# Tuning a minibinder against a STAS domain

The target is a STAS domain-containing protein from Phenylobacterium, and this sequence may be just one domain of it. The binding site is mostly helical, with a hydrophobic patch bordered by serines, histidines and arginines.

Target: MGWRKLSGAGHAVVEVEGCLDSANCPEFQAFLADAAADAAARDEQLEIDLTHLREISSHGLRALACAQHEARRIVLTCPAGRVREILTISRLDSVFRVRAPAIHFVGPSGSVPDLPTSGPVSLSPAGPAPVRAAEA

Starting binder, 73 residues: SEEDERVIRAAEFYARMMDSDEKEVILAAFSEEKLEELAERMMEKIREEGENSDFGVLLAVLRRVLERKRARQ

Predicted structure:
């Protein structure tokens, strides 16, 4: 549970993690509005990184809306999941510029195989490969 | 249609939100055009299905937000 501001040249990021609830949202709202005003004064983008946020309440949505009134260049980074779905249901994804976090691709590797089965080809062989069947 | 369903789901989401101040602050982030679309679809749904008190408070909030945006011009 918490938030922090990270700064680099020409870009500010607020990272948020845990759960935003009625107890912490007034402090978060004030923090976020200050970060947005500071970014606007510097003519910089503010990124609000929601990657590690597990839940967001109506109080959290209010905090985001207040920040949008302070600065013109706000981007929300939000992966697929519960918080992203709430942004969609509330249609706030039409108000904020929302993007997915960068995805690290591990080349063709990684997806090591599940074993194939002997029965149905289970192949769409392309997908995750099933376990190899035994040959008796 | 799918657009109608999305607008109605949004209306239901905001209608369940108990705090009218929060509704107002959040809805103020939307453009006039989107707020008008929401209000129009809500009224159309009410006409089709009859009275629904769950949307009464939301309509009042939407009107108030729209009046404020229009007055700023």
């Amino acid at each position: 549970m918490g938030w922090r501001k990270l700064s680099g040249a020409g870009h500010a990021v607020v990272e948020v993690e845990g759960c935003l609830d009625s107890a912490n949202c007034p402090e978060f709202q004030a923090f976020l509005a200050d970060a947005a005003a500071d970014a606007a004064a510097r003519d910089e983008q503010l990124e609000i990184d929601l990657t590690h946020l597990r839940e967001i309440s109506s109080h959290g949505l209010r905090a985001l809306a207040c920040a949008q009134h302070e600065a013109r260049r706000i981007v929300l980074t939000c992966p697929a999941g519960r918080v992203r779905e709430i942004l969609t249901i509330s249609r706030l994804d039409s108000v904020f510029r929302v993007r997915a976090p960068a995805i690290h691709f591990v080349g063709p590797s990684g997806s090591v195989p599940d074993l194939p089965t002997s029965g149905p080809v289970s192949l769409s062989p392309a997908g995750p490969a099933p376990v190899r069947a035994a040959e008796a | 249609s799918e657009e109608d369903e999305r607008v109605i789901r949004a209306a239901e989401f905001y209608a369940r939100m108990m705090d009218s101040d929060e509704k107002e602050v959040i809805l103020a982030a939307f453009s006039e055009e989107k707020l008008e679309e929401l209000a129009e679809r809500m009224m159309e749904k009410i006409r089709e299905e009859g009275e629904n008190s769950d949307f009464g408070v939301l309509l009042a909030v939407l009107r108030r937000v729209l009046e404020r945006k229009r007055a700023r011009q």

Nothing here is measured: every structure and outcome is a computer prediction. Each mutant carries swaps in the binder and is compared with the template, the best design so far. Residues mentioned from Ser58 upward are the target's, and lower numbers are the binder's.

## 1. Tyr14 and Phe30

Swapping tyrosine 14 to serine and phenylalanine 30 to leucine is predicted to weaken binding sharply. In the template, Tyr14 on the first helix hydrogen-bonds to the backbone of target Ser90, while Phe30, in a loop, nestles against Arg91, Leu92 and Val95. With both rings gone, no reliable complex emerges, and either loss could be responsible.

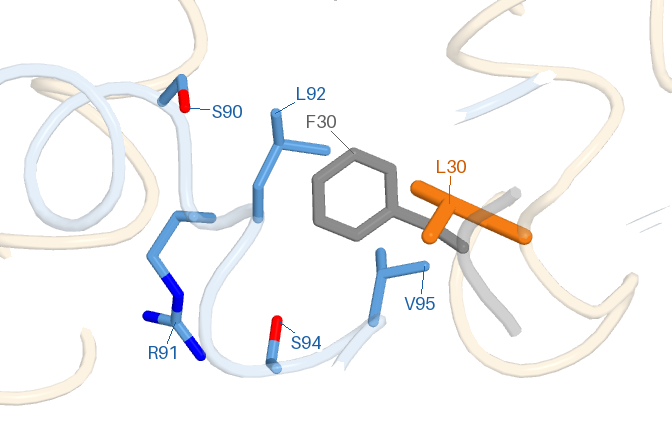
Phenylalanine 30 to leucine near Arg91, Leu92 and Val95, with the old side chain gray, the new one orange and target residues blue. In every panel, a dashed line is a polar contact in that particular model; the text goes by what most predictions agree on, which may be fewer bonds.

## 2. Phe30

In our computational screen, phenylalanine 30 to arginine alone weakens binding severely, leaving no trustworthy placement. A positive charge probably suits neither the greasy Leu92 and Val95 nor the target's own Arg91.

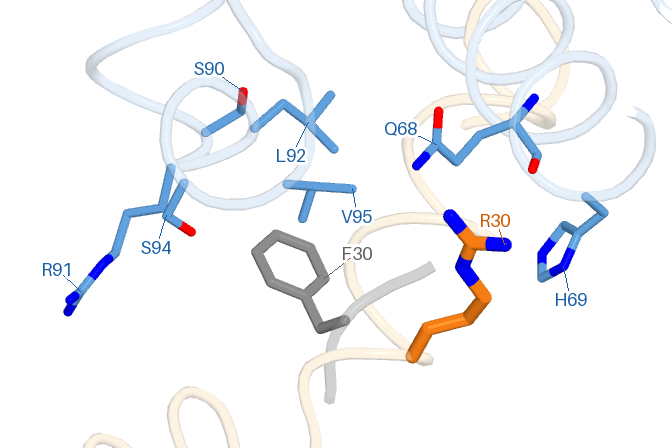
Phenylalanine 30 to arginine, overlaid on the template pose near Arg91, Leu92 and Val95.

## 3. Glu22 and Glu37

The binder with glutamate 22 to arginine and glutamate 37 to glutamine is expected to bind far less avidly than the template. Glu22, on the second helix, normally hydrogen-bonds to target Ser58 and His59, whereas Glu37 only grazes Arg91. The mutant's position is uncertain. Reversing a charge near Arg62 is the likelier culprit, though neither swap is isolated.

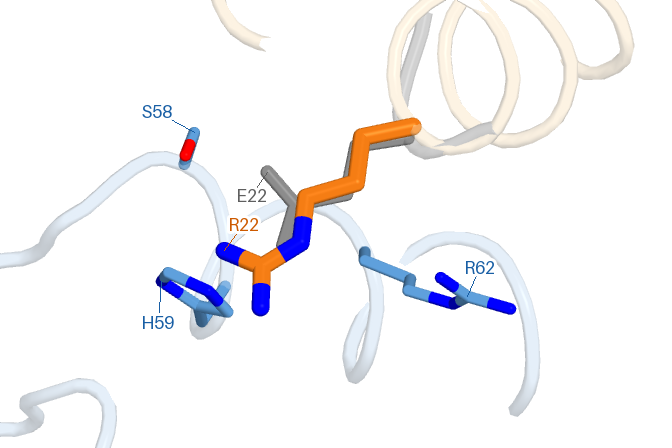
Glutamate 22 to arginine, overlaid on the template pose near Ser58, His59 and Arg62.

## 4. Asp21 and Phe30

If we swap aspartate 21 to glutamate and phenylalanine 30 to tyrosine, predicted binding weakens. Yet contacts appear: Glu21 and Glu22 form salt bridges with target Arg62, binder Arg9 meets Ile89, and Tyr30 hydrogen-bonds to the Ser90 backbone. Tyr30 also loses Leu92, so perhaps the polar gains cannot repay lost hydrophobic packing.

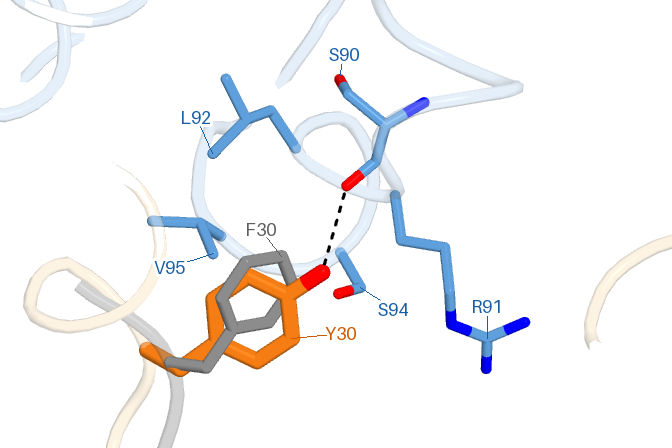
Phenylalanine 30 to tyrosine beside Ser90, Arg91, Leu92 and Val95.

## 5. Ile26

Our screen predicts much weaker binding for isoleucine 26 to alanine. From the second helix, Ile26 fits against target Leu61, Arg62 and Leu92. Alanine's methyl group probably leaves a hollow there, and no dependable complex forms.

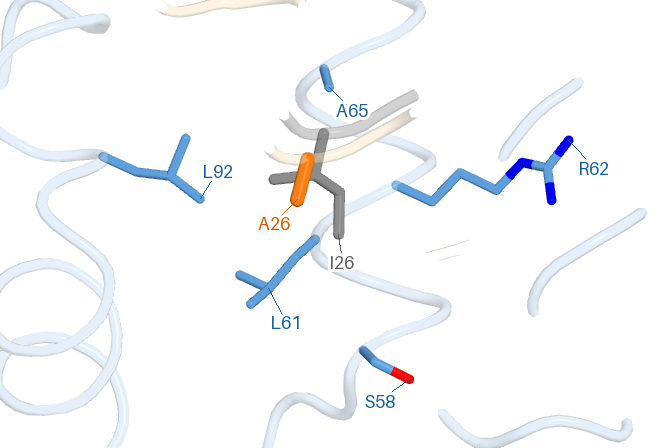
Isoleucine 26 to alanine, overlaid on the template pose near Leu61, Arg62 and Leu92.

## 6. Tyr14 and Glu22

With tyrosine 14 to leucine and glutamate 22 to aspartate, the binder is expected to hold far less avidly. Its placement is unresolved. Leucine cannot hydrogen-bond to target Ser90 through its side chain, and aspartate keeps the charge but may fall short of Ser58 and His59.

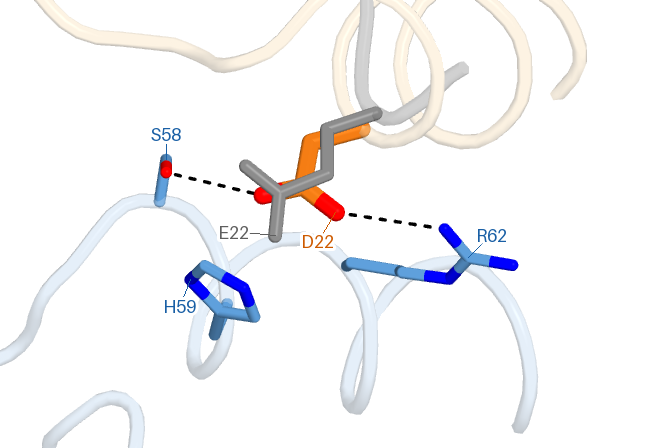
Glutamate 22 to aspartate beside Ser58, His59 and Arg62.

## 7. Ile26 and Lys34

Swap isoleucine 26 to tyrosine and lysine 34 to arginine, and predicted binding drops steeply, with no clear docking position. Lys34, on the third helix, only brushes target Ser94, so suspicion falls on the bulky tyrosine crowding Leu61 and Leu92.

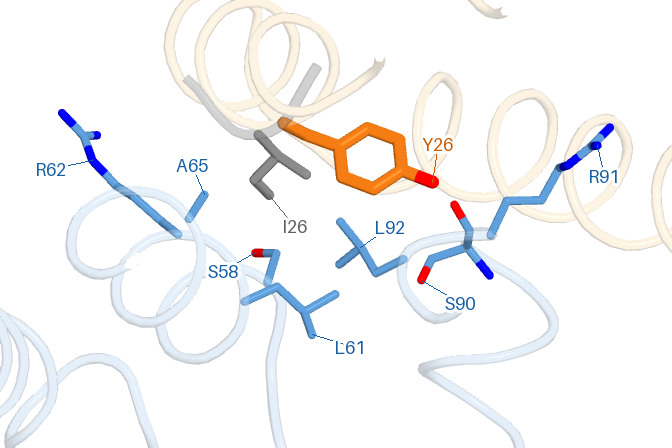
Isoleucine 26 to tyrosine, overlaid on the template pose near Leu61, Arg62 and Leu92.

## 8. Ala29 and Lys34

In the screen, alanine 29 to serine with lysine 34 to alanine leaves predicted binding about unchanged. Position 29, on the second helix, trades target Ala65 for Val95, while Ala34 makes no lasting contact. Neither original side chain seems essential, but the template stays.

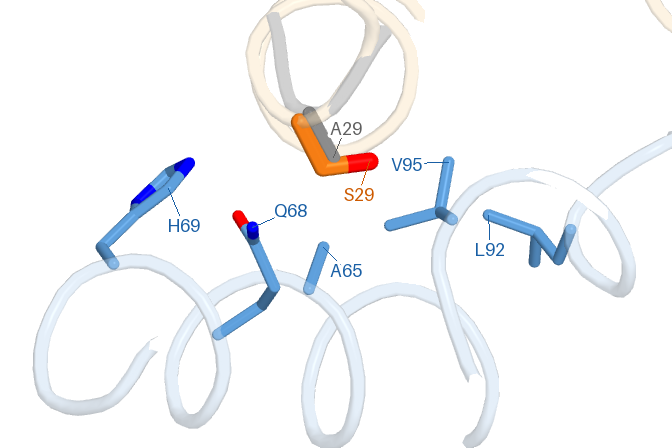
Alanine 29 to serine beside Ala65 and Val95.

## 9. Ala29

The binder with alanine 29 to threonine is expected to bind about as avidly as the template. Thr29 keeps target Ala65 and adds Gln68 and Val95, and Glu22 now leans on Arg62. There seems to be room here, though these contacts bring no clear gain.

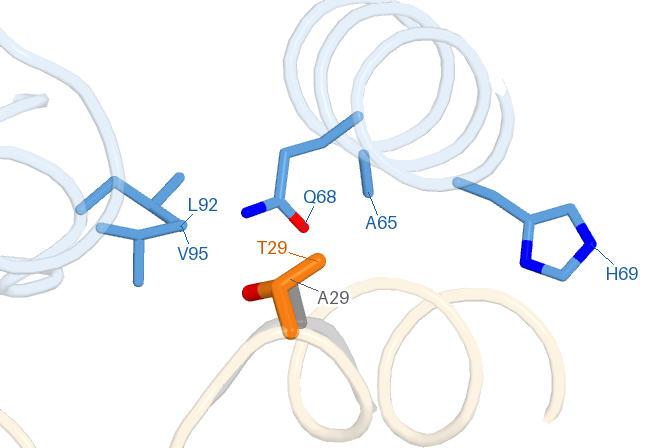
Alanine 29 to threonine beside Ala65, Gln68 and Val95.

## 10. Ala10

If we swap alanine 10 to lysine, the binder is predicted to bind much less strongly. Ala10, on the first helix, lies against target Arg91. A long, positive side chain probably crowds and repels that arginine, and the complex becomes uncertain.

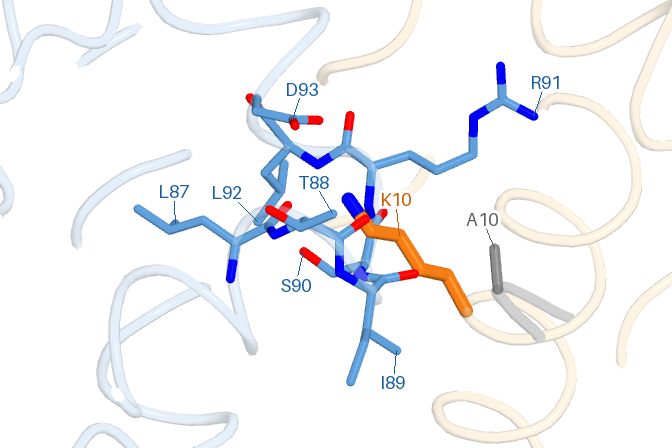
Alanine 10 to lysine, overlaid on the template pose near Ile89, Ser90 and Arg91.

## 11. Tyr14

Our screen predicts a large loss of binding for tyrosine 14 to histidine. His14 keeps the hydrogen bond to the target's Ser90 backbone but no longer rests against that residue, and Glu22 loses its bond to His59. The larger ring's fit apparently matters beyond the hydrogen bond.

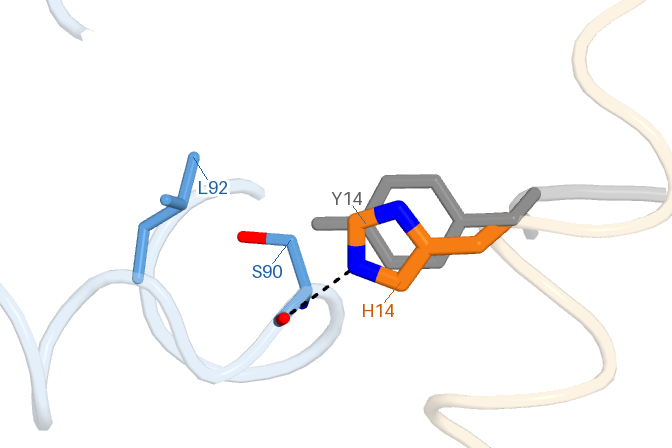
Tyrosine 14 to histidine beside Ser90 and Leu92.

## 12. Arg6 and Phe30

The mutant with arginine 6 to lysine and phenylalanine 30 to glutamine is expected to bind far less avidly, and cannot be placed reliably. Arg6, on the first helix, only skims target Arg91, and lysine keeps its charge. Polar glutamine facing Leu92 and Val95 is the more plausible problem.

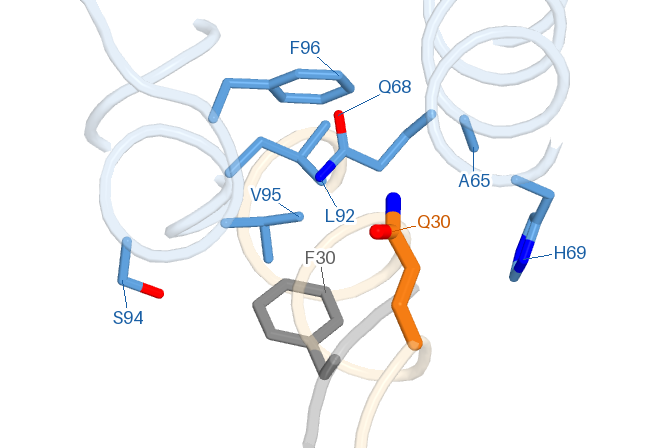
Phenylalanine 30 to glutamine, overlaid on the template pose near Leu92 and Val95.

## 13. Val25 and Ile26

Swap valine 25 to methionine and isoleucine 26 to methionine, and predicted binding falls heavily, with no settled arrangement. Val25 normally touches target Arg62, next to Ile26. Methionine is hydrophobic too, but flexible chains may fit less snugly than compact, branched ones.

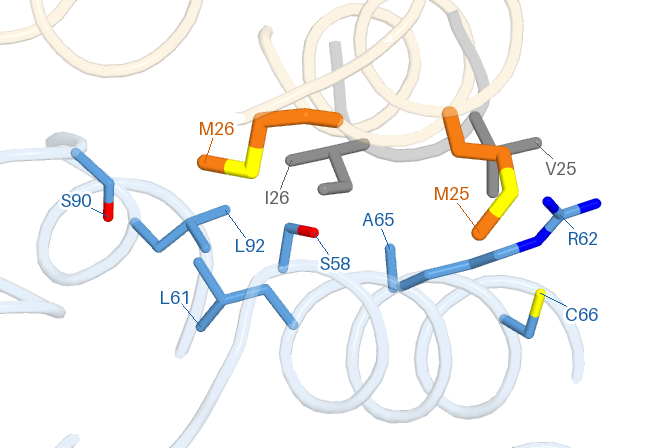
Methionine swaps at 25 and 26, overlaid on the template pose near Leu61, Arg62 and Leu92.

## 14. Ile26 and Phe30

In the screen, isoleucine 26 to methionine with phenylalanine 30 to leucine greatly weakens predicted binding. Both original residues touch target Leu92, and no convincing complex survives their replacement. Shape seems to count as well as greasiness, although the swaps cannot be separated.

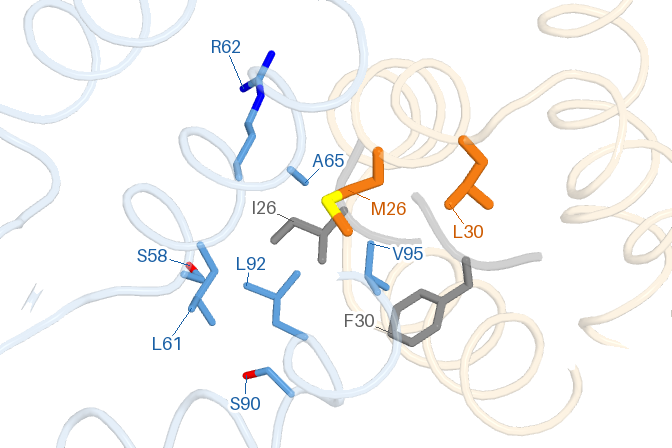
Isoleucine 26 to methionine and phenylalanine 30 to leucine around Leu61, Leu92 and Val95.

## 15. Glu22 and Ala29

The binder with glutamate 22 to histidine and alanine 29 to threonine is expected to bind far less avidly, its orientation unresolved. Thr29 alone is tolerated, which points to His22. Its ring probably cannot reproduce glutamate's hydrogen bonds to target Ser58 and His59.

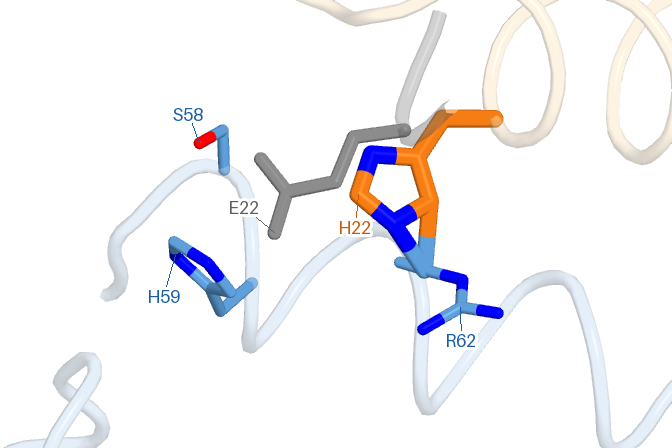
Glutamate 22 to histidine beside Ser58, His59 and Arg62.

## 16. Ala29

If we swap alanine 29 to leucine, the binder is predicted to bind more strongly. Leu29 extends from target Ala65 to Gln68 and Val95, and Glu22 settles against Arg62. Threonine reaches the same partners, so contacts alone don't explain the gain; a larger, nonpolar side chain may fill the space better. This mutant becomes the template.

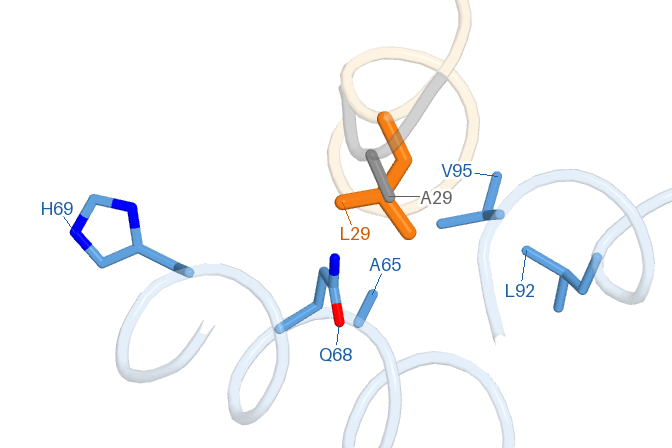
Alanine 29 to leucine beside Ala65, Gln68 and Val95.

## 17. Tyr14 and Phe30

Our screen predicts much weaker binding for tyrosine 14 to leucine with phenylalanine 30 to valine. Even with Leu29 present, no credible complex emerges. The smaller side chains presumably cannot replace the rings against target Ser90, Leu92 and Val95.

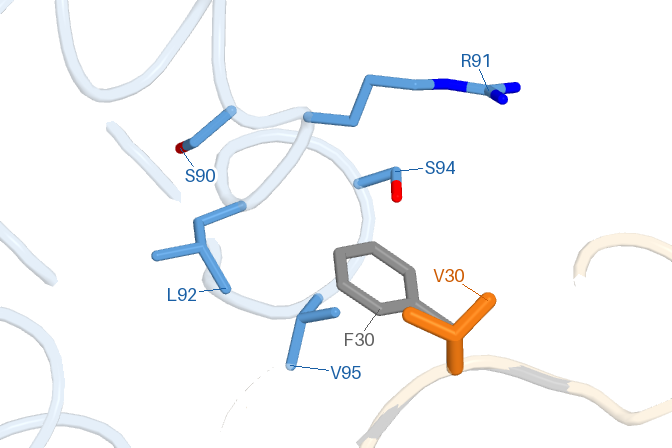
Phenylalanine 30 to valine, overlaid on the template pose near Arg91, Leu92 and Val95.

## 18. Arg6 and Lys34

The binder with arginine 6 to serine and lysine 34 to leucine is expected to bind more avidly than the template. In that template, Arg6 grazes target Arg91 and Lys34 holds a like charge close to it. Now Ser6 hydrogen-bonds to Arg91 and Leu34 lies against it. Ile26 gains Ala65, while Arg91 gives up its contact with Ala10 and its salt bridge with Glu37. Replacing repulsion with compatible contacts may explain the gain, though neither swap can claim it alone. Both are kept.

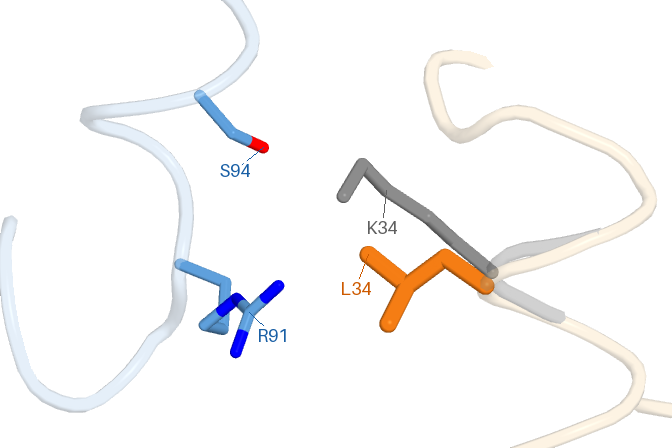
Lysine 34 to leucine near Arg91 and Ser94, with the old binder overlaid on the new pose.

## What the target wants

The best design is mutant 18, carrying Ser6, Leu29 and Leu34. It is predicted to bind more strongly than the starting binder, with a confidently modelled interface.

Final binder: SEEDESVIRAAEFYARMMDSDEKEVILALFSEELLEELAERMMEKIREEGENSDFGVLLAVLRRVLERKRARQ

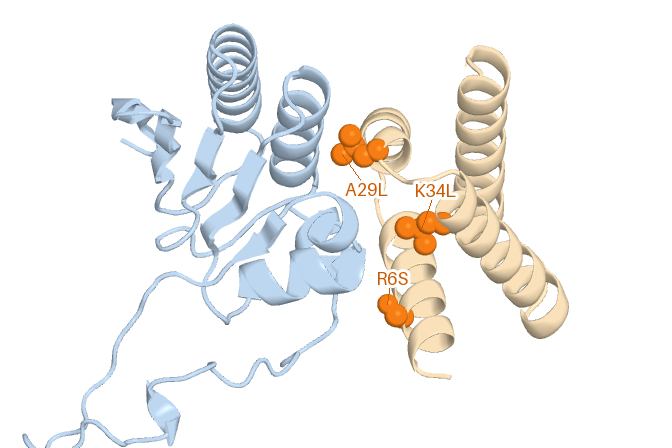
The final complex, with the target pale blue, the binder pale orange and changed side chains as orange spheres.

The predictions favor a closely fitted hydrophobic center: branched Ile26 against the target's Leu61 and Leu92, aromatic Phe30 against Leu92 and Val95, and Leu29 spanning Ala65, Gln68, His69 and Val95. Binder Phe13, never swapped, covers Leu61, Ile86, Ile89 and Ser90.

Around that center, they favor Tyr14 for both its ring and its hydrogen bond to target Ser90, and Glu22 for reaching Ser58 and His59, although Glu22 is only tested in double swaps. The target's Arg91 appears to prefer neutral or acidic neighbors: small, polar Ser6, nonpolar Leu34, and Glu3, which forms a salt bridge with it in the final model.

They argue against positive charges at binder positions 10 and 30, replacing the rings at 14 and 30, and shrinking or reshaping Ile26.